The surface covered by the nanobody (VHH) was a patch of helices and neighbouring loops on a PqqD family protein from Nocardioides, where acidic side chains lay among hydrophobic ones. All structures and binding outcomes here were computed, and none was measured.

Target sequence: MTTTARVRRLPVIDEYVEDGRSAVLVEGHALTLSEIATYVLSCLGEEWSAYDALVATVEAEVGAPAEGSTSEALEQVLRDLAGHRLVELDDSPVG

Starting nanobody: QVQLQESGGGLVQAGGSLRLSCAASGNISRFLLMGWYRQAPGKEREFVAAIFRQGDAFYADSVKGRFTISRDNAKNTVYLQMNSLKPEDTAVYYCASKIDNYWGQGTQVTVSS

Computed backbone of the complex, before any changes:
């Protein structure tokens, strides 16, 4: 992710959480999210947020995984969420 | 409304162990993420460990391999097992659901050399 990268949550039709996982309906398909993906989604609003600020928040609240960095884990989660159209990533090069 | 109460703090020699407990007045299975934080005198509060409802645990680098967080949803309790304690672990330890802004009162841990 670049230093100017941004992320925001996209609207969903229905969302609920059971056993630490979110179940959402997106374009007529139901999805169950992992606990970390559910947490990350809860940190986002529909306004754009700086990626670096999100990394700092996640690291402060949940630390790092036993292997790898917080930033690497978070990027993977966000790309998965974007693939399901739950978030939007703007990783544009510095202009 | 949920209240969190820590216990298990105390004075221990360096290299020793303590187990902290955090009892909730309500059902903690509703909380996606529970955590432990600590604050030493004159310092900002810092993250120690967190655990998701299904058991995935995360740690600050300074405690990895020494501390273990666990949760027992049936008992409405979160634990922090602290091994190989060091003087720099001396702090007030707080249990929290930070997402929901519920915090305990804290329990003092003092590690003597």
């Amino acid at each position: 992710m670049t230093t100017t990268a941004r992320v925001r949550r996209l609207p969903v039709i229905d969302e609920y959480v059971e056993d630490g996982r979110s179940a959402v309906l997106v374009e007529g398909h139901a999805l169950t999210l992992s606990e970390i993906a559910t947490y990350v989604l809860s940190c986002l609003g529909e306004e754009w947020s700086a990626y670096d600020a999100l990394v700092a928040t996640v690291e402060a609240e949940v630390g790092a995984p036993a292997e790898g960095s917080t930033s690497e884990a978070l990027e993977q989660v966000l790309r998965d969420l974007a693939g399901h159209r739950l978030v939007e990533l703007d990783d544009s090069p510095v202009g | 409304q949920v209240q969190l109460q820590e216990s298990g703090g105390g004075l221990v020699q360096a290299g020793g162990s303590l187990r902290l407990s955090c009892a909730a007045s309500g059902n903690i299975s509703r909380f996606l993420l529970m955590g432990w934080y600590r604050q030493a005198p004159g310092k900002e509060r810092e993250f120690v460990a967190a655990i998701f409802r299904q058991g995935d645990a995360f740690y600050a680098d300074s405690v990895k391999g020494r501390f273990t967080i666990s949760r027992d949803n049936a008992k409405n309790t979160v634990y922090l097992q602290m091994n190989s304690l060091k003087p720099e672990d001396t702090a007030v330890y707080y249990c929290a659901s930070k997402i929901d802004n519920y915090w305990g009162q804290g329990t003092q841990v003092t590690v003597s050399s």

Numbering runs sequentially along each chain, not by an antibody scheme. At the start, CDR1 and CDR2 lay over the target's Glu35 to Tyr39, CDR3 reached its Tyr39 and Glu61, and the framework's Tyr37 and Phe47 met it around Glu61. Each trial was compared with the parent, the best design up to that point. Mutated residues are always the binder's, and their contact partners the target's.

The first trial was Q54L/D56K in CDR2. Gln54 had hydrogen-bonded to the target's Asp19 backbone and, through its own backbone, to Glu35, while Asp56 sat near Glu35's like charge. Relative to the parent, the pair was predicted to be detrimental to binding. No reliable pose emerged, so any benefit from reversing the charge may have been outweighed by losing the polar glutamine.

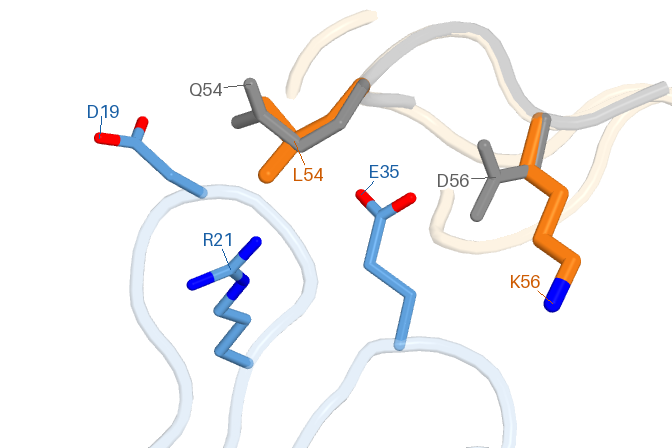
Q54L/D56K laid onto the parent's pose near the target's Asp19, Arg21 and Glu35, with old side chains gray, new ones orange and target residues blue. In every panel, a dashed line is a polar contact in that particular model; only those that persist from model to model count as bonds in the text.

Next came L32W/I99R. Leu32 in CDR1 had rested against the target's Glu35, Thr38 and Tyr39, and Ile99 in CDR3 against Tyr39. The modelled interface was plausibly far more stable, and this became the parent. Trp32 kept the leucine's partners and hydrogen-bonded to Glu35 and the Gly20 backbone, while Arg99 stayed on Tyr39. The binder's Arg53 also gained a salt bridge to Asp19. A broad indole and extra positive charge could both suit this acidic patch, but their contributions were not separated.

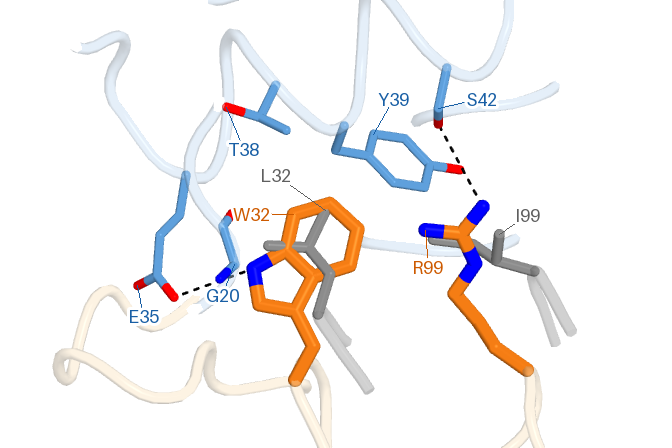
L32W/I99R beside the target's Gly20, Glu35, Thr38, Tyr39 and Ser42.

F52Y/R53S/Y59V/R99Y altered CDR2 and CDR3. Phe52 had covered the target's Glu35, Ile36, Tyr39 and Val62, and Arg53 had paired with Asp19. Tyr59 had touched Ala66 and made a backbone hydrogen bond with Ala64, and Arg99 had met Tyr39. Predicted binding worsened sharply, leaving the placement uncertain. Removing both arginines from an acidic surface was one possible cause.

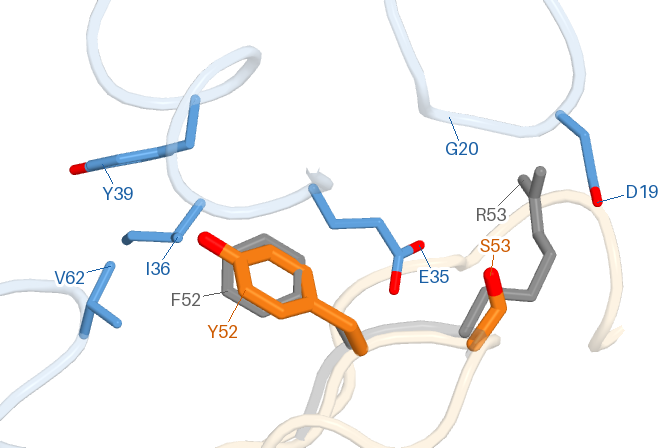
F52Y/R53S overlaid on the parent's pose by the target's Asp19, Glu35, Ile36 and Tyr39.

W32E/F52V/F58T/Y59T replaced four aromatics: Trp32 on the target's Glu35, Thr38 and Tyr39, Phe52 around Ile36, Phe58 along Ile36 and Val62 to Pro65, and Tyr59 by Ala66. Here the mutations lowered predicted binding greatly, and no dependable complex formed. Much nonpolar surface was gone, and a glutamate at 32 would probably have faced Glu35.

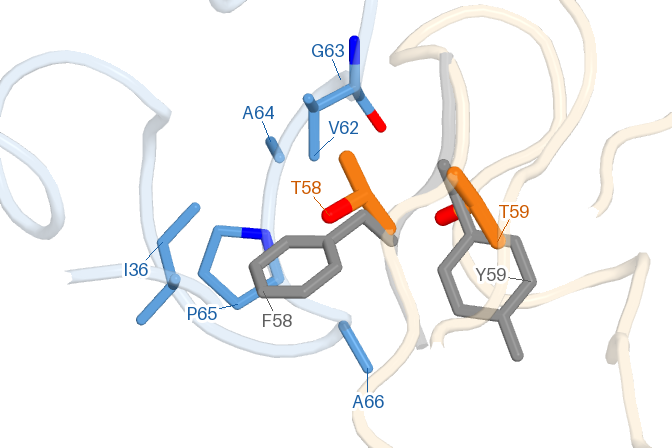
F58T/Y59T on the parent's pose, with the target's Ile36 and Val62 to Ala66.

In F52L/Q54K, the outgoing Phe52 had spanned the target's Glu35, Ile36, Tyr39 and Val62, and Gln54 had lain against Glu35 with a backbone hydrogen bond. Computed binding suffered badly. With no trustworthy pose to inspect, the contacts did not explain why.

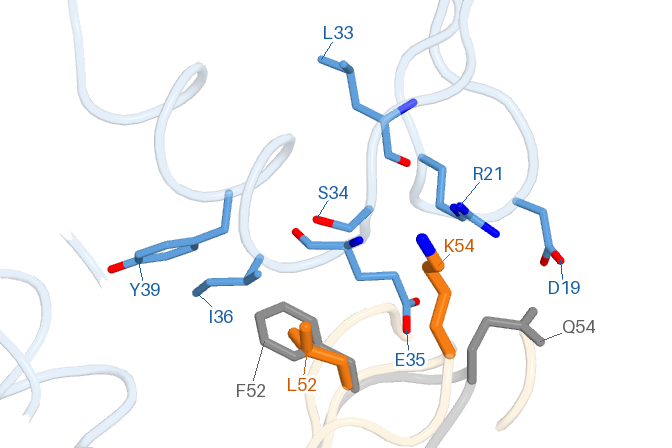
F52L/Q54K superposed on the parent's pose near the target's Asp19, Glu35, Ile36 and Tyr39.

W32H/L33R/F58V/Y59L changed Trp32 by the target's Gly20 and Glu35, Leu33 at the edge of Glu61 and Val62, and Phe58 and Tyr59 along the Gly63 to Ala66 loop. Under these mutations, predicted binding was far worse and the orientation unresolved. Smaller side chains at 32 and 58 may have left the surface poorly covered.

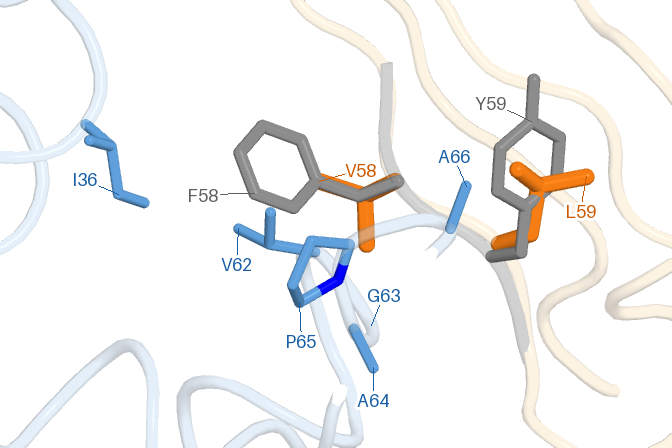
F58V/Y59L placed on the parent's pose beside the target's Ile36 and Val62 to Ala66.

F52Y/F58M changed the two phenylalanines that shared the target's Ile36 and Val62. The pair was predicted to be strongly detrimental, with no settled binding mode. An added hydroxyl may have suited this nonpolar spot poorly, or flexible methionine may have been a poor substitute for a flat ring.

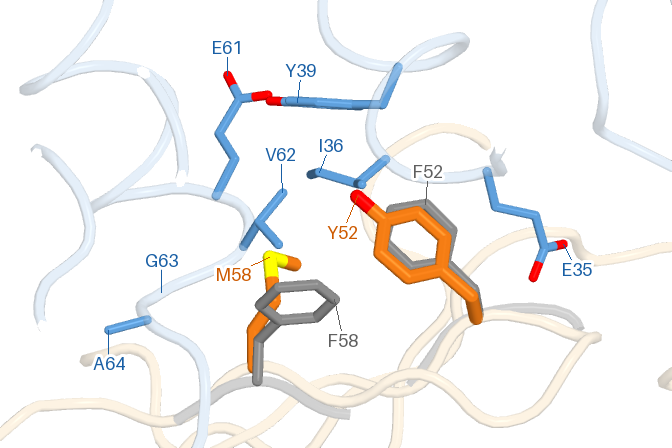
F52Y/F58M overlaid on the parent's pose around the target's Ile36, Tyr39 and Val62.

A57G/Y59R involved Ala57, which only grazed the target's Ala64 and Pro65, and Tyr59, with its backbone bond to Ala64 and contact with Ala66. The modelled interface was plausibly much less stable and could not be placed reliably. Such light contacts explained little, although glycine might have loosened CDR2.

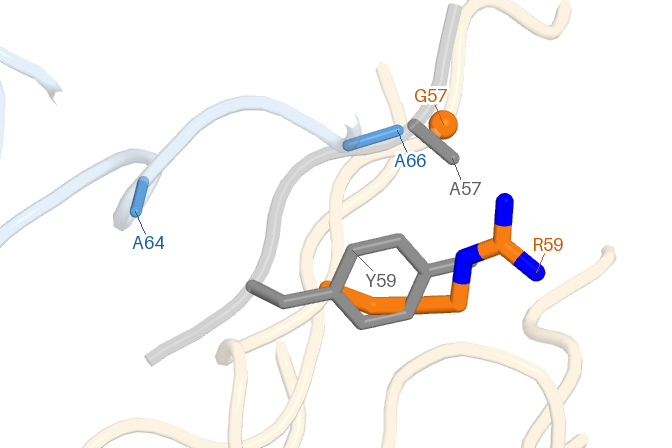
A57G/Y59R next to the target's Ala64 and Ala66.

W32Y/R99H exchanged the tryptophan that hydrogen-bonded to the target's Gly20 and Glu35, along with the arginine on Tyr39. Predicted binding worsened greatly, and the pose was doubtful. Tyrosine could not be expected to copy the indole's shape, and histidine would have given up most of the charge.

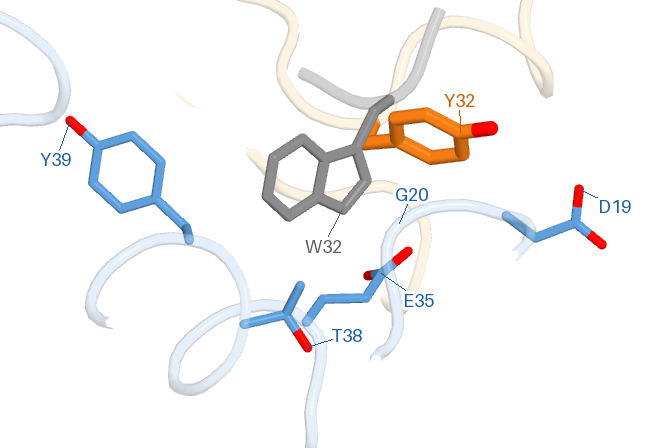
W32Y among the target's Asp19, Gly20, Glu35, Thr38 and Tyr39.

L33V/F52L trimmed Leu33, which just brushed the target's Glu61 and Val62, and Phe52, which lay across Glu35, Ile36, Tyr39 and Val62. Here the mutations raised predicted binding, and the variant became the parent. Val33 now met Tyr39, and Leu52 kept Glu35 and Tyr39. The binder's Trp32 lost its hydrogen bonds but reached Ser42, its Tyr37 bonded to the Ala60 backbone, and its Arg99 engaged Ser42 and Glu61. The smaller pair seemed to let the nanobody reseat. Since F52L had fared badly alongside Q54K, its value apparently depended on its neighbours.

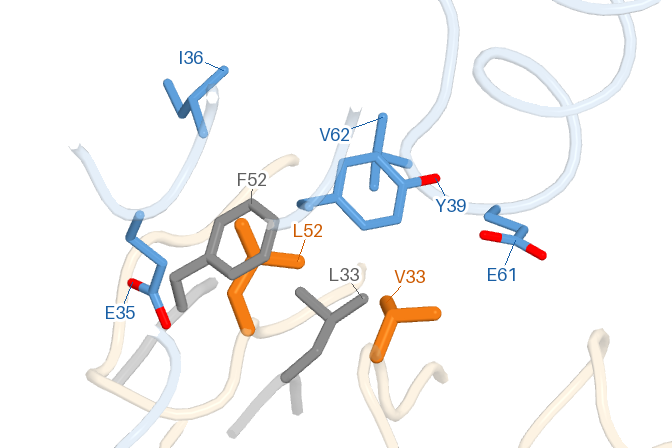
L33V/F52L with the target's Glu35, Ile36, Tyr39, Glu61 and Val62.

Q54K/D56Y followed. Gln54 now hydrogen-bonded to the target's Asp19, Arg21 and Glu35, and Asp56 offered its backbone to Glu35 despite their like charges. Computed binding suffered heavily, with no convincing pose. The glutamine's lost bonds may have mattered, but the contacts left the cause open.

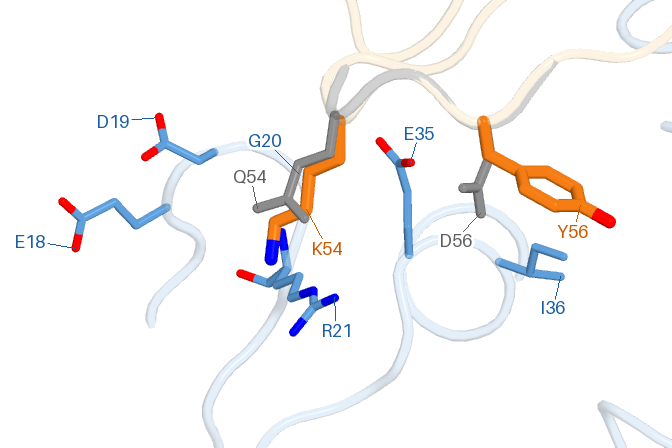
Q54K/D56Y laid onto the parent's pose by the target's Asp19, Arg21, Glu35 and Ile36.

L52G/R99G removed two side chains outright. Leu52 had leaned on the target's Glu35 and Tyr39, and Arg99 had hydrogen-bonded to Ser42 and formed a salt bridge with Glu61. Under this pair, predicted binding was far worse and no placement was secure, presumably because glycine supplied neither packing nor charge.

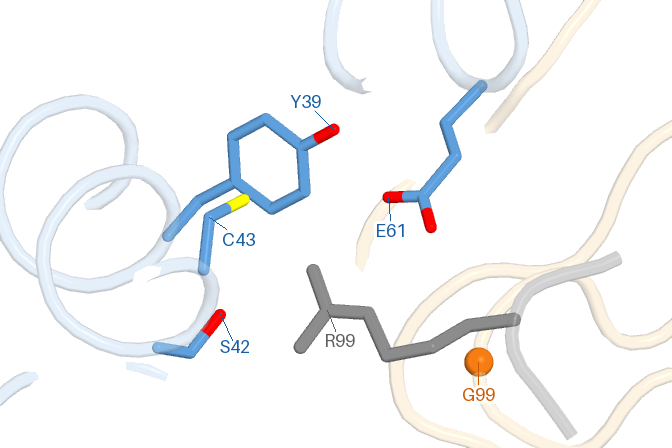
R99G on the parent's pose near the target's Tyr39, Ser42, Cys43 and Glu61.

D56G/F58L changed Asp56, beside the target's Glu35, and Phe58, over Ile36 and Val62. It was predicted to be highly detrimental, and the pose was indeterminate. Any relief of charge repulsion may have been outweighed by a looser loop or the missing ring.

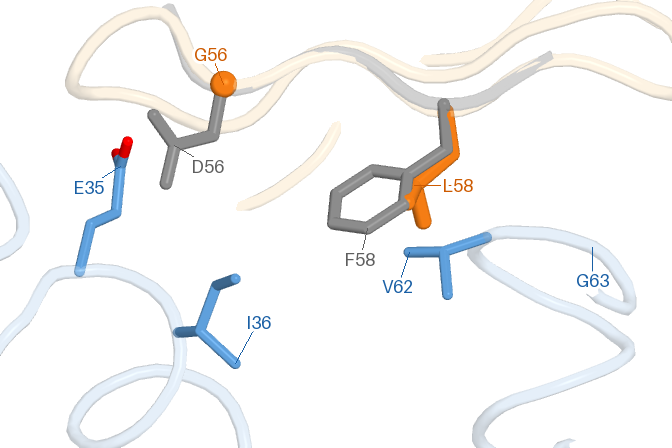
D56G/F58L superposed on the parent's pose with the target's Glu35, Ile36, Val62 and Gly63.

R53Y/F58L/K98D/R99Y replaced Arg53 by the target's Gly20 and Glu35, Phe58 on Ile36 and Val62, Lys98 on Ala60, and Arg99 at Ser42 and Glu61. The modelled interface was plausibly far less stable, with no clear arrangement. Trading three basic residues for two tyrosines and an aspartate probably clashed with the target's acidity.

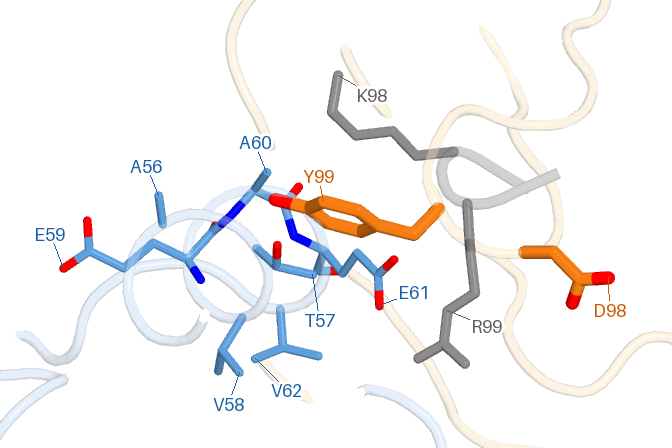
K98D/R99Y overlaid on the parent's pose along the target's Ala56 to Val62.

W32L/R53Q/Q54W/R99M altered Trp32 on the target's Val17, Thr38 and Ser42, Arg53 and Gln54 around Asp19 to Arg21 and Glu35, and Arg99 at Glu61. Predicted binding worsened steeply, and the nanobody found no reliable position. Losing the indole's coverage and the Glu61 salt bridge could each have contributed.

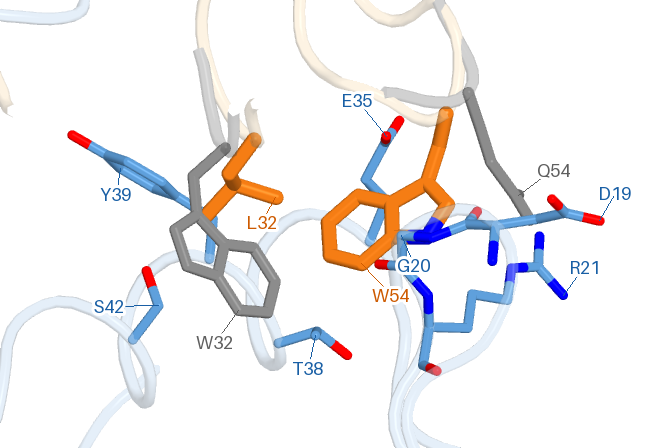
W32L/Q54W placed on the parent's pose near the target's Asp19, Arg21, Glu35, Thr38 and Ser42.

Q54K/G55Q/D56Y/D100N came next. Gln54 had bonded to the target's Asp19, Arg21 and Glu35, Gly55 had only skimmed Glu35, Asp56 had lain against it, and Asp100 had no steady partner. Here the mutations raised predicted binding, giving a new parent. Lys54 formed a salt bridge with Asp19, Tyr56 covered Glu35 and Ile36, and the binder's backbone from 53 to 56 hydrogen-bonded to Glu35. Asn100 still had no lasting contact. Because Q54K/D56Y alone had fared far worse on the same parent, G55Q, D100N or both made the difference, perhaps by reshaping the loop or reducing negative charge.

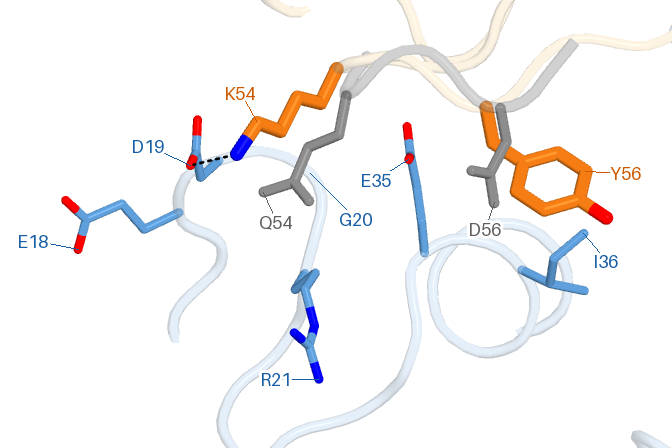
Q54K/D56Y beside the target's Asp19, Arg21, Glu35 and Ile36.

V33T/L52R/K98R/R99G changed Val33 on the target's Tyr39 and Glu61, Leu52 on Glu35, Ile36 and Tyr39, Lys98 on Ala60, and Arg99 at Ser42 and Glu61. Computed binding suffered severely, and the pose was unreliable. Polar groups had entered a largely nonpolar contact, and Arg99's salt bridge was gone; either could have been responsible.

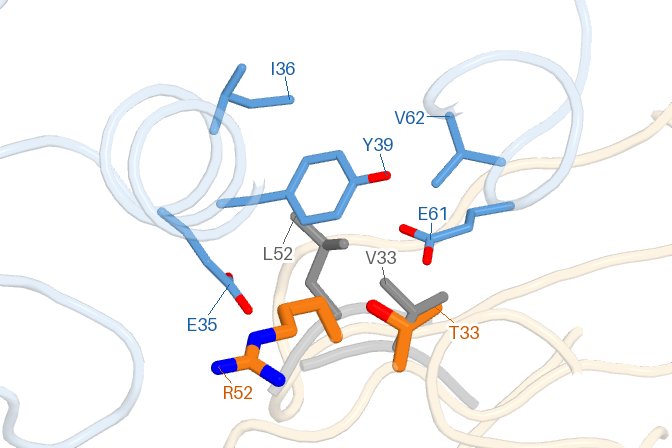
V33T/L52R laid onto the parent's pose around the target's Glu35, Ile36, Tyr39 and Glu61.

V33L/K98L restored leucine where Val33 had met the target's Tyr39 and Glu61, and replaced the lysine on Ala60. Under these mutations, predicted binding was much worse, without a credible pose. Leucine may no longer have fitted the reseated interface, or the lost charge near Glu61 may have counted.

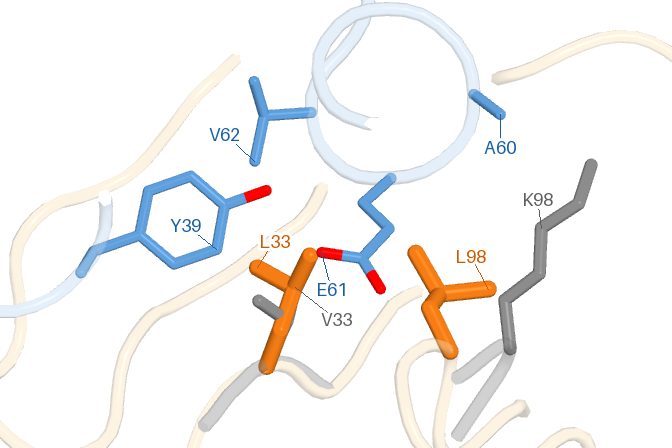
V33L/K98L overlaid on the parent's pose with the target's Tyr39, Ala60, Glu61 and Val62.

The best design overall carried L32W/L33V/F52L/Q54K/G55Q/D56Y/I99R/D100N. It was predicted to bind far better than the start, with a confidently modelled interface.

Final nanobody: QVQLQESGGGLVQAGGSLRLSCAASGNISRFWVMGWYRQAPGKEREFVAAILRKQYAFYADSVKGRFTISRDNAKNTVYLQMNSLKPEDTAVYYCASKRNNYWGQGTQVTVSS

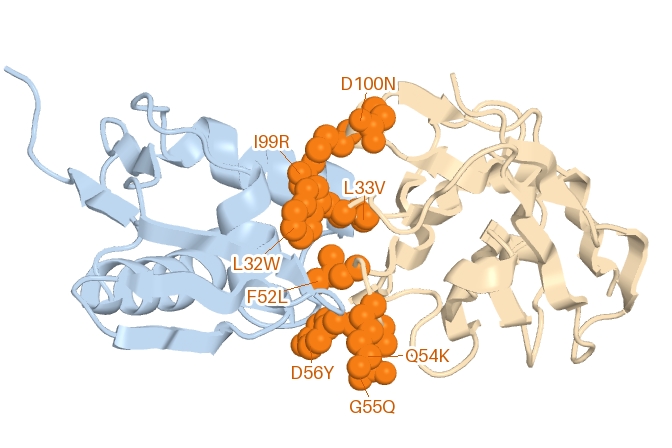
The whole final complex, with the target pale blue, the binder pale orange and side chains that differ from the start as orange spheres.

The predictions favored a binder with a hydrophobic centre and basic edges. At the centre were compact Val33 and Leu52 on the target's Tyr39, with aromatics around them: Trp32 over the target's Val17, Thr38 and Ser42, Tyr56 over Ile36, and Phe47 and Phe58 over Val62. At the edges, the binder's Lys54 paired with Asp19, and its Arg99 with Glu61 and Ser42. The CDR2 backbone from 53 to 56 held the target's Glu35, and the framework's Tyr37 bonded to the Ala60 backbone.

The predictions disfavored variants that replaced Trp32 or Phe58, stripped charge from positions 53, 98 or 99, added acidic residues, or put glycine or a polar side chain at 52. All of these were tested in combination, so individual blame remained uncertain. Even Leu52, Lys54 and Tyr56 were favored only with particular accompanying mutations.